# Substitutions in a minibinder against a Cytophagaceae heme oxygenase

The binder covers a largely helical surface of a Cytophagaceae heme oxygenase, where nonpolar side chains lie among lysines, arginines and glutamates. All structures and binding effects described here come from computation, and none is an experimental measurement.

Target sequence: MLLDKIKQQTAENHAAMENSNLMKPVMNRELNLESYRKILIKFYGFFQPLENSIHRFTDILNYLPDLETRRKSSTIKEDLQRLGYKSEINLCTDLPEITTSSQAMGCLYVMEGSTLGGRMISRIIKESLLIEMDSGVSFFSGYGEETGKKWKLFCEALKEYSLAANDDNTIINAANETFIKFKNWVESEPNDL

Starting binder, 63 residues: MFGIFFVLFLIHLSFSPDEWVEFFREFDREIDDDDDDGESPDEEIRMILRIFRRVLRRRRRRQ

In silico complex, binder last:
């Protein structure tokens, strides 16, 4: 139903985002501290304002009561500080439209889905940069051993929301807009040092 | 040629939520069994691919 449709109908934009120049150093095993900080800076600039927009829709709590325990964009800023980055971070202004809880759920699908790839990438980052487990990789480490369970719980909440709201096209369109806007953001001029 | 992100993307398209739980259960077992200090990024990627194939093989047996 929605879970199969949303995977299928966001696939192209998801792949386009993952093939961005920002993520190439992870792909190419050429990750260094500067390219890693650049990834974190771009992620924070998008995730922080998107997170704030999503969290204004308290209806989500009826379906996902553990929202407050889920990964926060503030963890990205904490990782940057541990890596010695103290400068201000430019925030994205060209964000997905979020005026309904269906749009918020679609954006949240992308944010929560990123924890799956993030958990796997976190180990690659640690090995590439010789970072100890708890230093500078907290955002990508995400939910640790709870990653699969947290994703399953989110998918159950999304399925329940879908049945009650009957608004699947809005959810899918918001997820696609999130991938598109994030790609545009990471491809814009970098928040250089 | 397709890199590791293409493989991770195919995993995303393929797996149900229950299969993601199974994947990460296997992932955590591999981490606990290994002394992974100083492991190369290539070894991490090979582990991810091995676990992915294991979950797919189990699906095929169920089908």
């Amino acid at each position: 139903m929605l879970l199969d449709k949303i995977k299928q109908q966001t696939a192209e934009n998801h792949a386009a985002m993952e093939n961005s120049n920002l993520m190439k150093p992870v792909m190419n095993r050429e990750l260094n501290l500067e390219s890693y900080r650049k990834i974190l800076i771009k992620f924070y600039g998008f995730f922080q304002p998107l997170e704030n927009s999503i969290h204004r829709f308290t209806d989500i709590l009826n379906y996902l009561p553990d929202l407050e325990t889920r990964r926060k964009s503030s963890t990205i800023k904490e990782d940057l500080q541990r890596l010695g980055y103290k400068s201000e971070i430019n925030l994205c202004t060209d964000l997905p439209e979020i005026t309904t809880s269906s749009q918020a759920m679609g954006c949240l699908y992308v944010m929560e889905g990123s924890t799956l790839g993030g958990r796997m990438i976190s180990r690659i980052i640690k090995e590439s940069l010789l970072i100890e487990m708890d230093s500078g990789v907290s955002f990508f480490s995400g939910y640790g051993e709870e990653t699969g369970k947290k994703w399953k719980l989110f998918c159950e909440a999304l399925k329940e929301y879908s049945l009650a709201a009957n608004d699947d096209n809005t959810i899918i369109n918001a997820a696609n807009e999130t991938f598109i806007k994030f790609k545009n953001w990471v491809e814009s001029e970098p928040n250089d040092l | 040629m397709f890199g590791i992100f293409f493989v991770l993307f195919l995993i995303h398209l393929s797996f149900s939520p229950d299969e993601w739980v199974e994947f990460f259960r296997e992932f955590d077992r591999e981490i606990d069994d290994d002394d992974d200090d100083g492991e190369s990024p290539d070894e991490e990627i090979r582990m991810i691919l091995r676990i992915f194939r294991r979950v797919l093989r189990r699906r095929r047996r169920r089908q």

The binder's first helix lies against target residues including Ala11, His14, Met23 and Met27. Its second helix runs across target Leu116, Arg119, Met120 and Lys152, and its third reaches target Arg29, Arg123 and Glu127. Each step alters the binder and is compared with the parent, the best design up to that point.

Step 1. The substitution p.Asp42Pro replaces a third-helix aspartate that packs against target Arg29 and forms a salt bridge with it. The change is expected to hurt binding, and the parent stays. Pro42 finds no stable partner and the pose shifts, separating binder Phe27 from target Arg123 and binder Glu44 from target Glu127. The lost charge pair is a likely cause, although proline may also strain the helix.

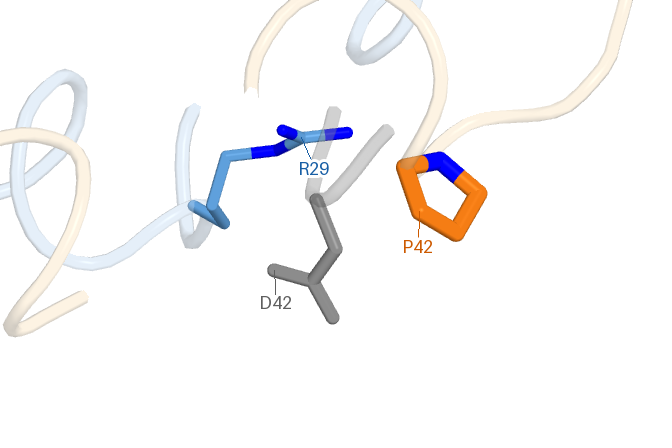
The p.Asp42Pro site, with the old side chain in gray, the new one in orange and target Arg29 in blue. Dashes in these pictures mark polar contacts in a single prediction; the discussion ignores those that don't recur across predictions.

Step 2. Also in the third helix, p.Glu44Tyr replaces a glutamate that forms a salt bridge with target Arg123 but lies against the like-charged target Glu127. This substitution is expected to help, and the variant becomes the parent. Tyr44 packs against target Arg123 and Ile124 and hydrogen-bonds to the backbone of target Met120. Nearby, binder Pro41 takes over from Asp42 in packing against target Arg29, while farther away binder His12 loses its hydrogen bond to target Tyr109. A neutral ring with a polar tip probably suits this partly nonpolar site better than an acid does.

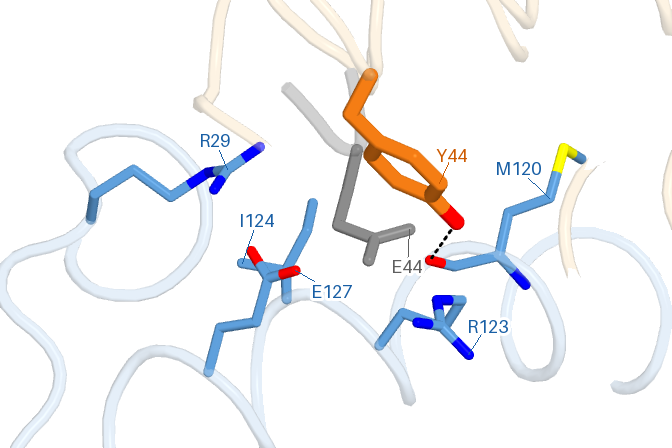
Close-up of p.Glu44Tyr with target Arg29, Met120, Arg123, Ile124 and Glu127.

Step 3. This step combines p.Leu13Glu, p.Ser14Thr and p.Asp28Ile. In the first helix, Leu13 grazes target Lys7 and Ala11, and Ser14 grazes that same lysine. In the second, Asp28 forms a salt bridge with target Arg119 and packs against target Glu145. The combination is expected to hurt greatly and is discarded. The variant cannot be placed on the target with confidence. Removing the salt bridge is a plausible cause, but the three effects cannot be separated.

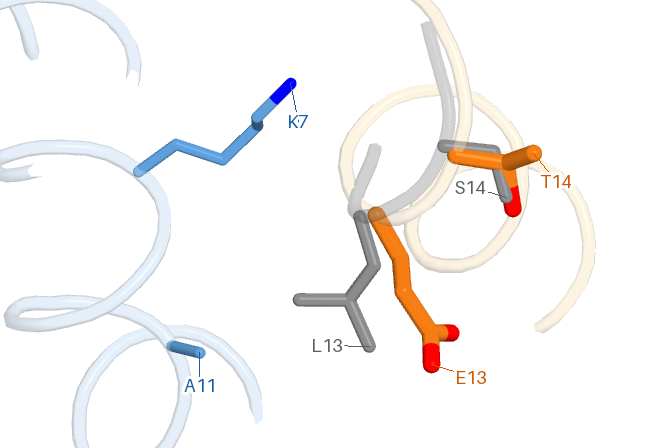
The p.Leu13Glu and p.Ser14Thr sites near target Lys7 and Ala11, with the variant laid onto the parent's pose.

Step 4. The substitutions are p.Phe9Asp, p.Glu39Leu and p.Tyr44Phe. First-helix Phe9 rests on target Ala11 and Ala15, and loop residue Glu39 pairs with target Arg123 close to Glu127. Tyr44 has the packing and hydrogen bond described in step 2. Together they are expected to hurt, so the parent is kept. Asp9 brings a negative charge near target Glu18, and Leu39 makes a backbone hydrogen bond to target Arg29 in place of the salt bridge. Phe44 still packs but has no hydroxyl to bond with the target backbone. The repulsion and either lost bond could each contribute.

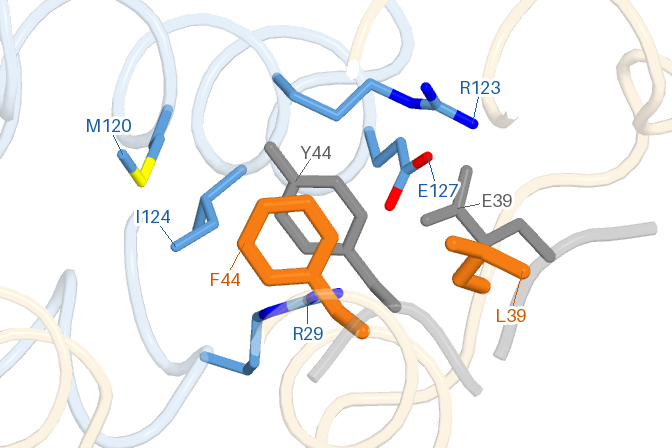
Close-up of p.Tyr44Phe and p.Glu39Leu with target Arg29, Met120, Arg123, Ile124 and Glu127.

Step 5. The single substitution p.Asp28Tyr replaces the aspartate that pairs with target Arg119 beside Glu145. It is expected to hurt and is not retained. Tyr28 packs against target Arg119, Gly144 and Glu145, and hydrogen-bonds to that arginine and to the glycine's backbone. Binder Ile31, meanwhile, loses contact with target Arg123. The new interactions apparently do not make up for losing a compact, charged partner for the arginine.

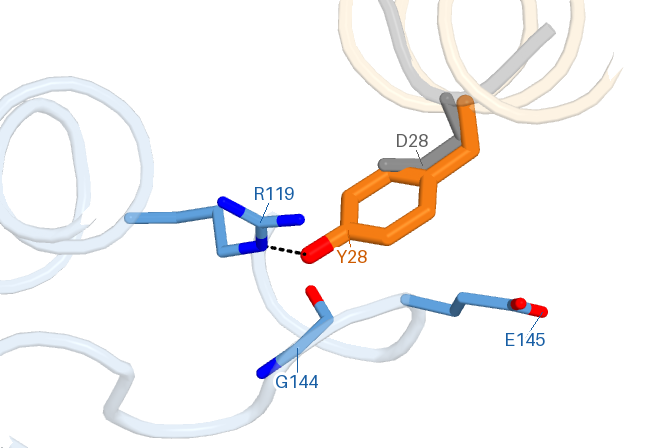
Close-up of p.Asp28Tyr with target Arg119, Gly144 and Glu145.

Step 6. In the second helix, p.Phe27Tyr adds a hydroxyl to a ring that lies on target Arg119 and Met120. Little difference in binding is expected, and the parent stays. Tyr27 packs against the same residues, while binder Asp28 loses its packing against target Glu145. The ring seems to do the work, with no gain from the hydroxyl.

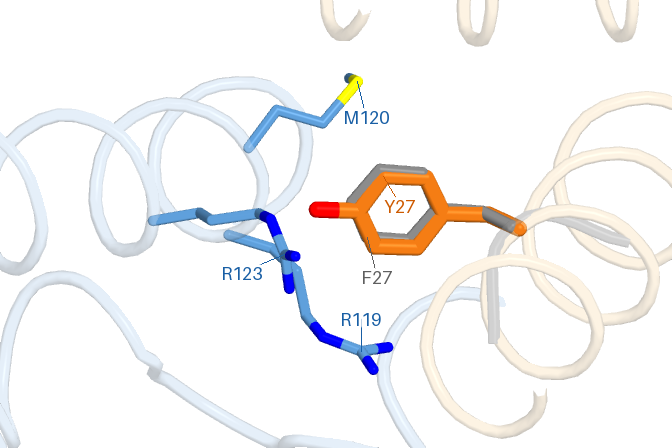
Close-up of p.Phe27Tyr with target Arg119, Met120 and Arg123.

Step 7. The substitution p.Asp36His alters a residue in the acidic loop after the second helix that has no lasting contact with the target. Binding is expected to stay about the same, and the change is not kept. His36 likewise finds no partner, which probably explains the indifference.

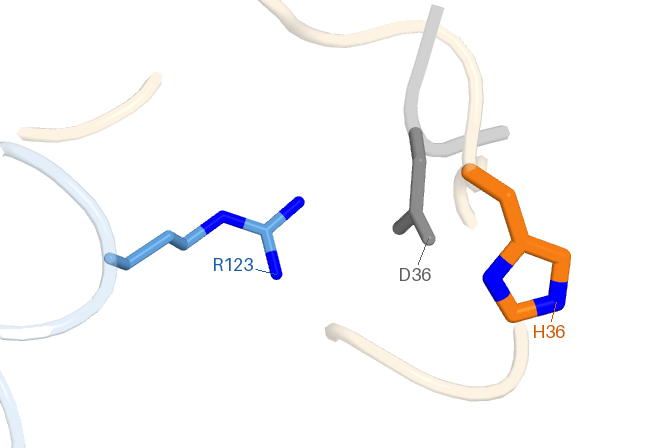
Close-up of p.Asp36His with target Arg123.

Step 8. Here p.Leu13Phe, p.Phe27Met and p.Glu39Arg are made together. Leu13 lightly touches target Lys7 and Ala11, Phe27 covers target Arg119 and Met120, and Glu39 pairs with target Arg123. The set is expected to hurt, leaving the parent in place. Phe13 packs more fully against both its neighbours, but binder Met27 keeps only target Arg119, and Arg39 merely brushes target Glu127. Binder Phe5, Leu8 and Phe9 also lose contact with target Ile121, Gly117 and Ala11, respectively. Looser packing and the missing salt bridge may both matter, and no single substitution can be blamed.

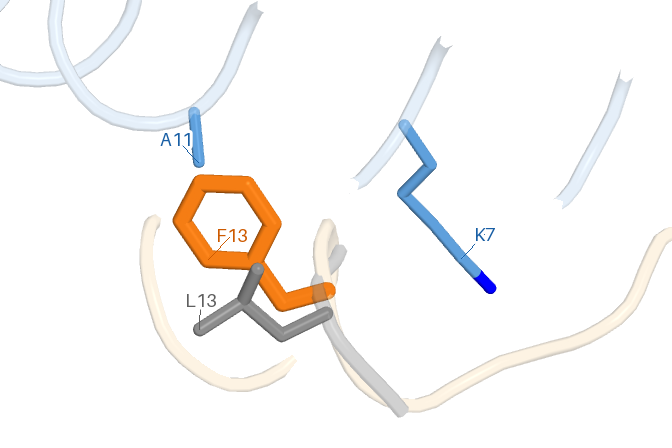
Close-up of p.Leu13Phe with target Lys7 and Ala11.

Step 9. In the loop between the first two helices, p.Phe15Leu changes a residue whose backbone hydrogen-bonds to target Lys7. The substitution is expected to help and is carried into a new parent. Leu15 keeps the same backbone bond, so the contacts do not explain the gain.

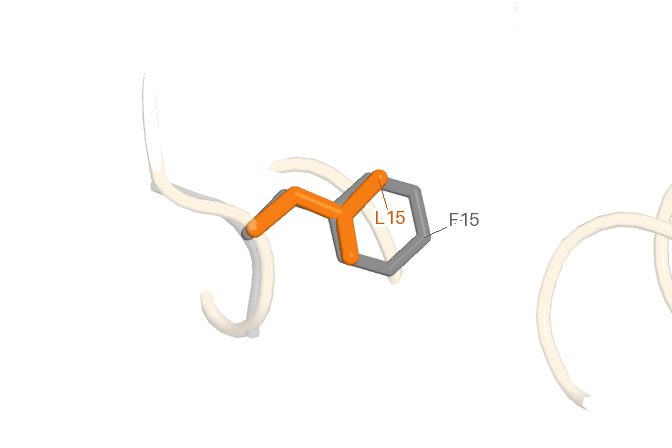
Close-up of p.Phe15Leu, with no target residue near enough to be drawn.

Step 10. This variant carries p.Phe5Met, p.Ile31Leu and p.Tyr44His. First-helix Phe5 sits among target Glu18, Met23, Val26, Met27 and Ile121. Second-helix Ile31 rests on target Arg123, while Tyr44 packs against target Arg123 and Ile124 and bonds to the Met120 backbone. These changes are expected to hurt and are dropped. Met5 holds no stable contact, Leu31 keeps its predecessor's packing, and His44 packs without the hydrogen bond. The vacated site at position 5 and the lost bond are the likeliest causes, in unknown proportion.

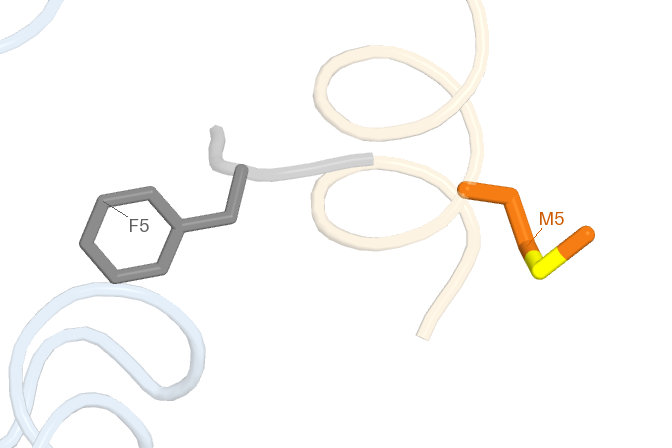
The p.Phe5Met site, with the old binder laid onto the new pose and no target residue near enough to be drawn.

Step 11. Made alone, p.Ile31Leu replaces the isoleucine on target Arg123 with its isomer. No appreciable effect on binding is expected, and the parent stays. Leu31 packs against the same arginine, which also gains a salt bridge from binder Asp34. Either branched side chain appears adequate, pointing to the other two substitutions as the source of the loss in step 10.

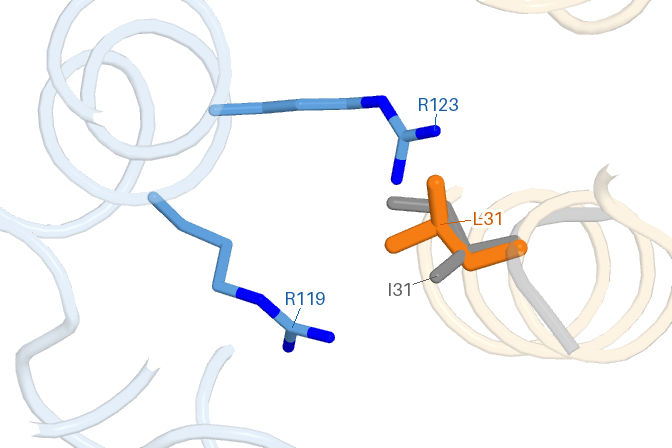
Close-up of p.Ile31Leu with target Arg119 and Arg123.

Step 12. The substitution p.Asp32Arg reverses the charge of a second-helix residue that lies near the like-charged target Glu145. It is expected to leave binding essentially unchanged and is not adopted. Arg32 does form a salt bridge with that glutamate. The pair may be too exposed to water to add much.

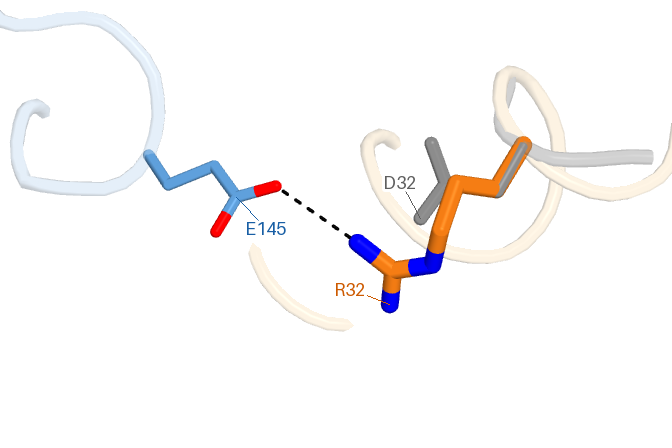
Close-up of p.Asp32Arg with target Glu145.

Step 13. The substitutions p.Leu8Ile, p.Trp20Met and p.Asp35Gly are introduced together. First-helix Leu8 packs against target Gly117, Met120 and Ile121, and second-helix Trp20 against target Leu116, Met120 and Trp151. Asp35, in the acidic loop, has no regular partner. The combination is expected to help, and all three enter the parent. Ile8 keeps the leucine's contacts, Met20 retains target Leu116 and Trp151, and Gly35 makes a backbone hydrogen bond to target Arg123. Binder His12 now packs against target Trp151, regains its bond to target Tyr109, and trades packing against target Lys7 for a backbone hydrogen bond. The slimmer methionine may make room for His12, and glycine may let the loop approach, but neither effect is isolated.

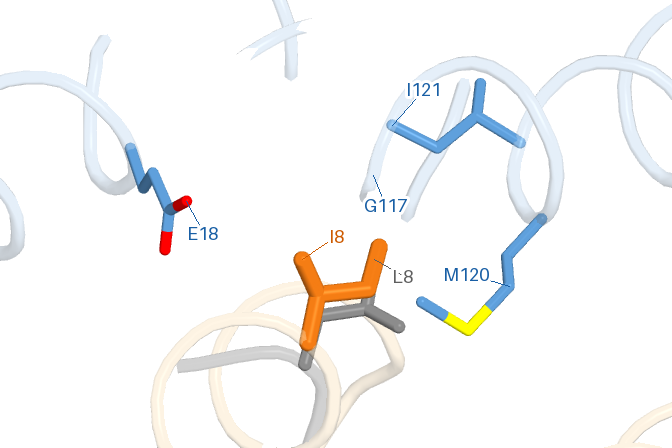
Close-up of p.Leu8Ile with target Glu18, Gly117, Met120 and Ile121.

Step 14. This step brings together p.Gly3Ala, p.Phe23Trp and p.Tyr44His. Near the binder's N terminus, Gly3 skims target Met27. Second-helix Phe23 packs against target Met120, whose backbone is also the hydrogen-bond partner of Tyr44. The set is expected to hurt severely, and the parent is retained. Neither Ala3 nor Trp23 keeps a stable contact, and His44 only packs against target Met120. Binder Ile8 moves from target Met120 and Ile121 to Leu116, and binder Phe5 loses target Val26. Packing around the central methionine appears disturbed, though the share of each substitution is unknown.

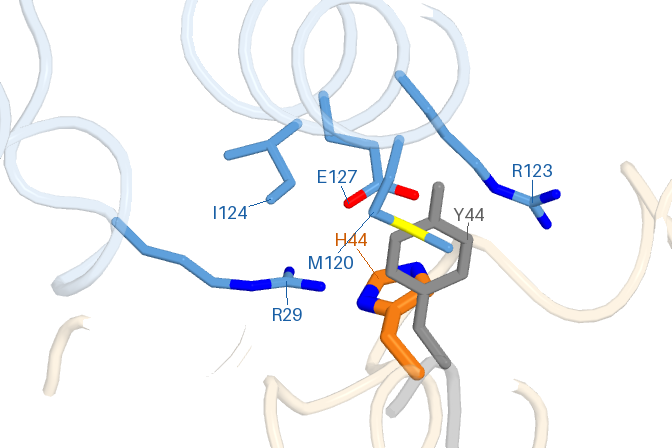
Close-up of p.Tyr44His with target Arg29, Met120, Arg123, Ile124 and Glu127.

Step 15. The variant combines p.Ile11Thr, p.Leu15Ile and p.Phe27Met. First-helix Ile11 makes slight contact with target Met120, the Leu15 backbone bonds to target Lys7, and Phe27 lies on target Arg119 and Met120. These substitutions are expected to hurt greatly and are set aside. No reliable binding arrangement emerges. Losing the ring at position 27 could contribute, as in step 8, but so could a more polar first helix or a β-branched residue in the loop.

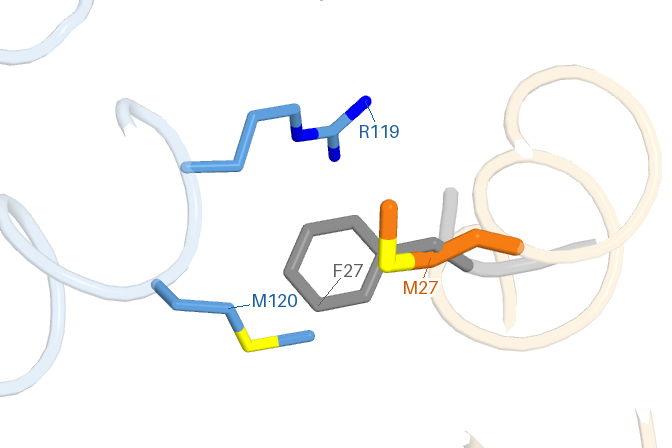
Close-up of p.Phe27Met with target Arg119 and Met120.

Step 16. With p.Asp28Phe, a nonpolar ring replaces the aspartate that pairs with target Arg119 and touches target Glu145. This change is expected to hurt severely, so the parent stands. The model yields no dependable complex. Phenylalanine offers neither the aspartate's charge nor the hydrogen bonding of tyrosine, which may explain why it fares worse than the substitution in step 5.

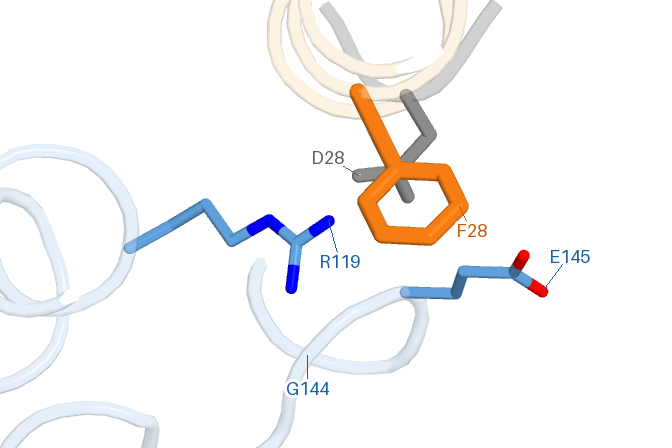
Close-up of p.Asp28Phe with target Arg119, Gly144 and Glu145.

Step 17. The substitution p.Phe27Tyr is repeated in the current parent, where Phe27 still covers target Arg119 and Met120. It is expected to make little difference and is not kept. Tyr27 preserves both contacts, again suggesting that either ring serves.

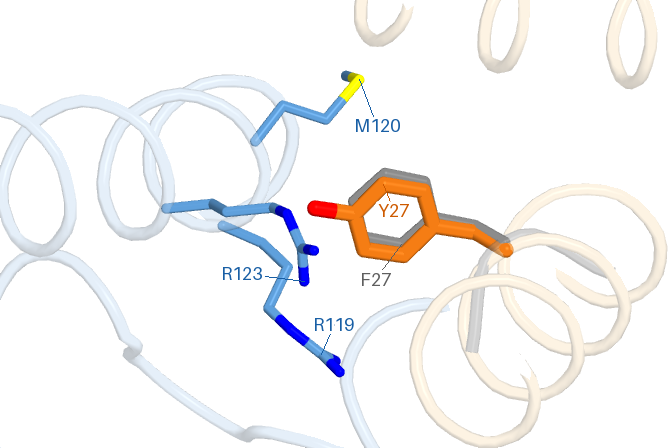
Close-up of p.Phe27Tyr in the current parent, with target Arg119, Met120 and Arg123.

The best design is the parent established in step 13, carrying p.Leu8Ile, p.Phe15Leu, p.Trp20Met, p.Asp35Gly and p.Glu44Tyr. It is predicted to bind far better than the starting design, with a confidently modelled interface.

Final binder: MFGIFFVIFLIHLSLSPDEMVEFFREFDREIDDDGDDGESPDEYIRMILRIFRRVLRRRRRRQ

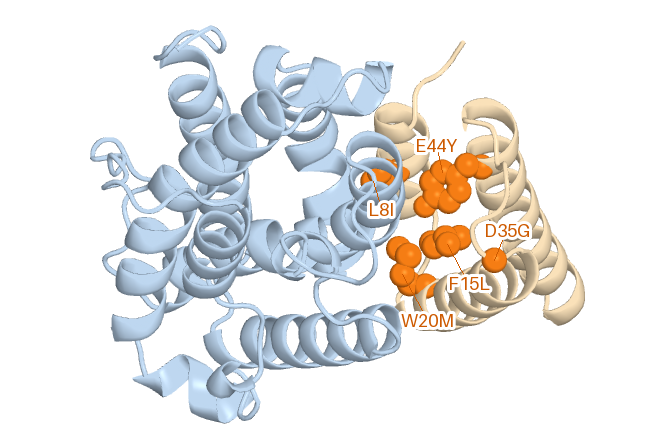
The whole final complex, with the target in pale blue, the binder in pale orange and the side chains that differ from the start as orange spheres.

The predictions favor nonpolar cover over target Met120 and its neighbours, supplied by binder Ile8, Phe23, Phe24, Phe27 and Ile48, with Phe5 against target Met23, Val26 and Met27 and Phe9 over target Ala11 and Ala15. Binder position 27 accepts phenylalanine or tyrosine, and position 31 isoleucine or leucine. The best-supported choices, each tested alone, are aspartate at 28 to pair with target Arg119, tyrosine at 44 to pack against target Arg123 and Ile124 and bond to the Met120 backbone, and leucine at 15. Ile8, Met20 and Gly35 are favored only as a group. Binder His12 bonding to target Tyr109 and binder Asp18 pairing with target Lys152 are part of the modelled interface but remain untested.

The predictions disfavor bulky, uncharged residues at binder position 28 and proline at 42. Methionine at 5 or 27, aspartate at 9, loss of the acid at 39, and histidine or phenylalanine at 44 also warrant caution, although each appears only alongside other substitutions. Changing the charge at 32 or 36 brings no predicted benefit.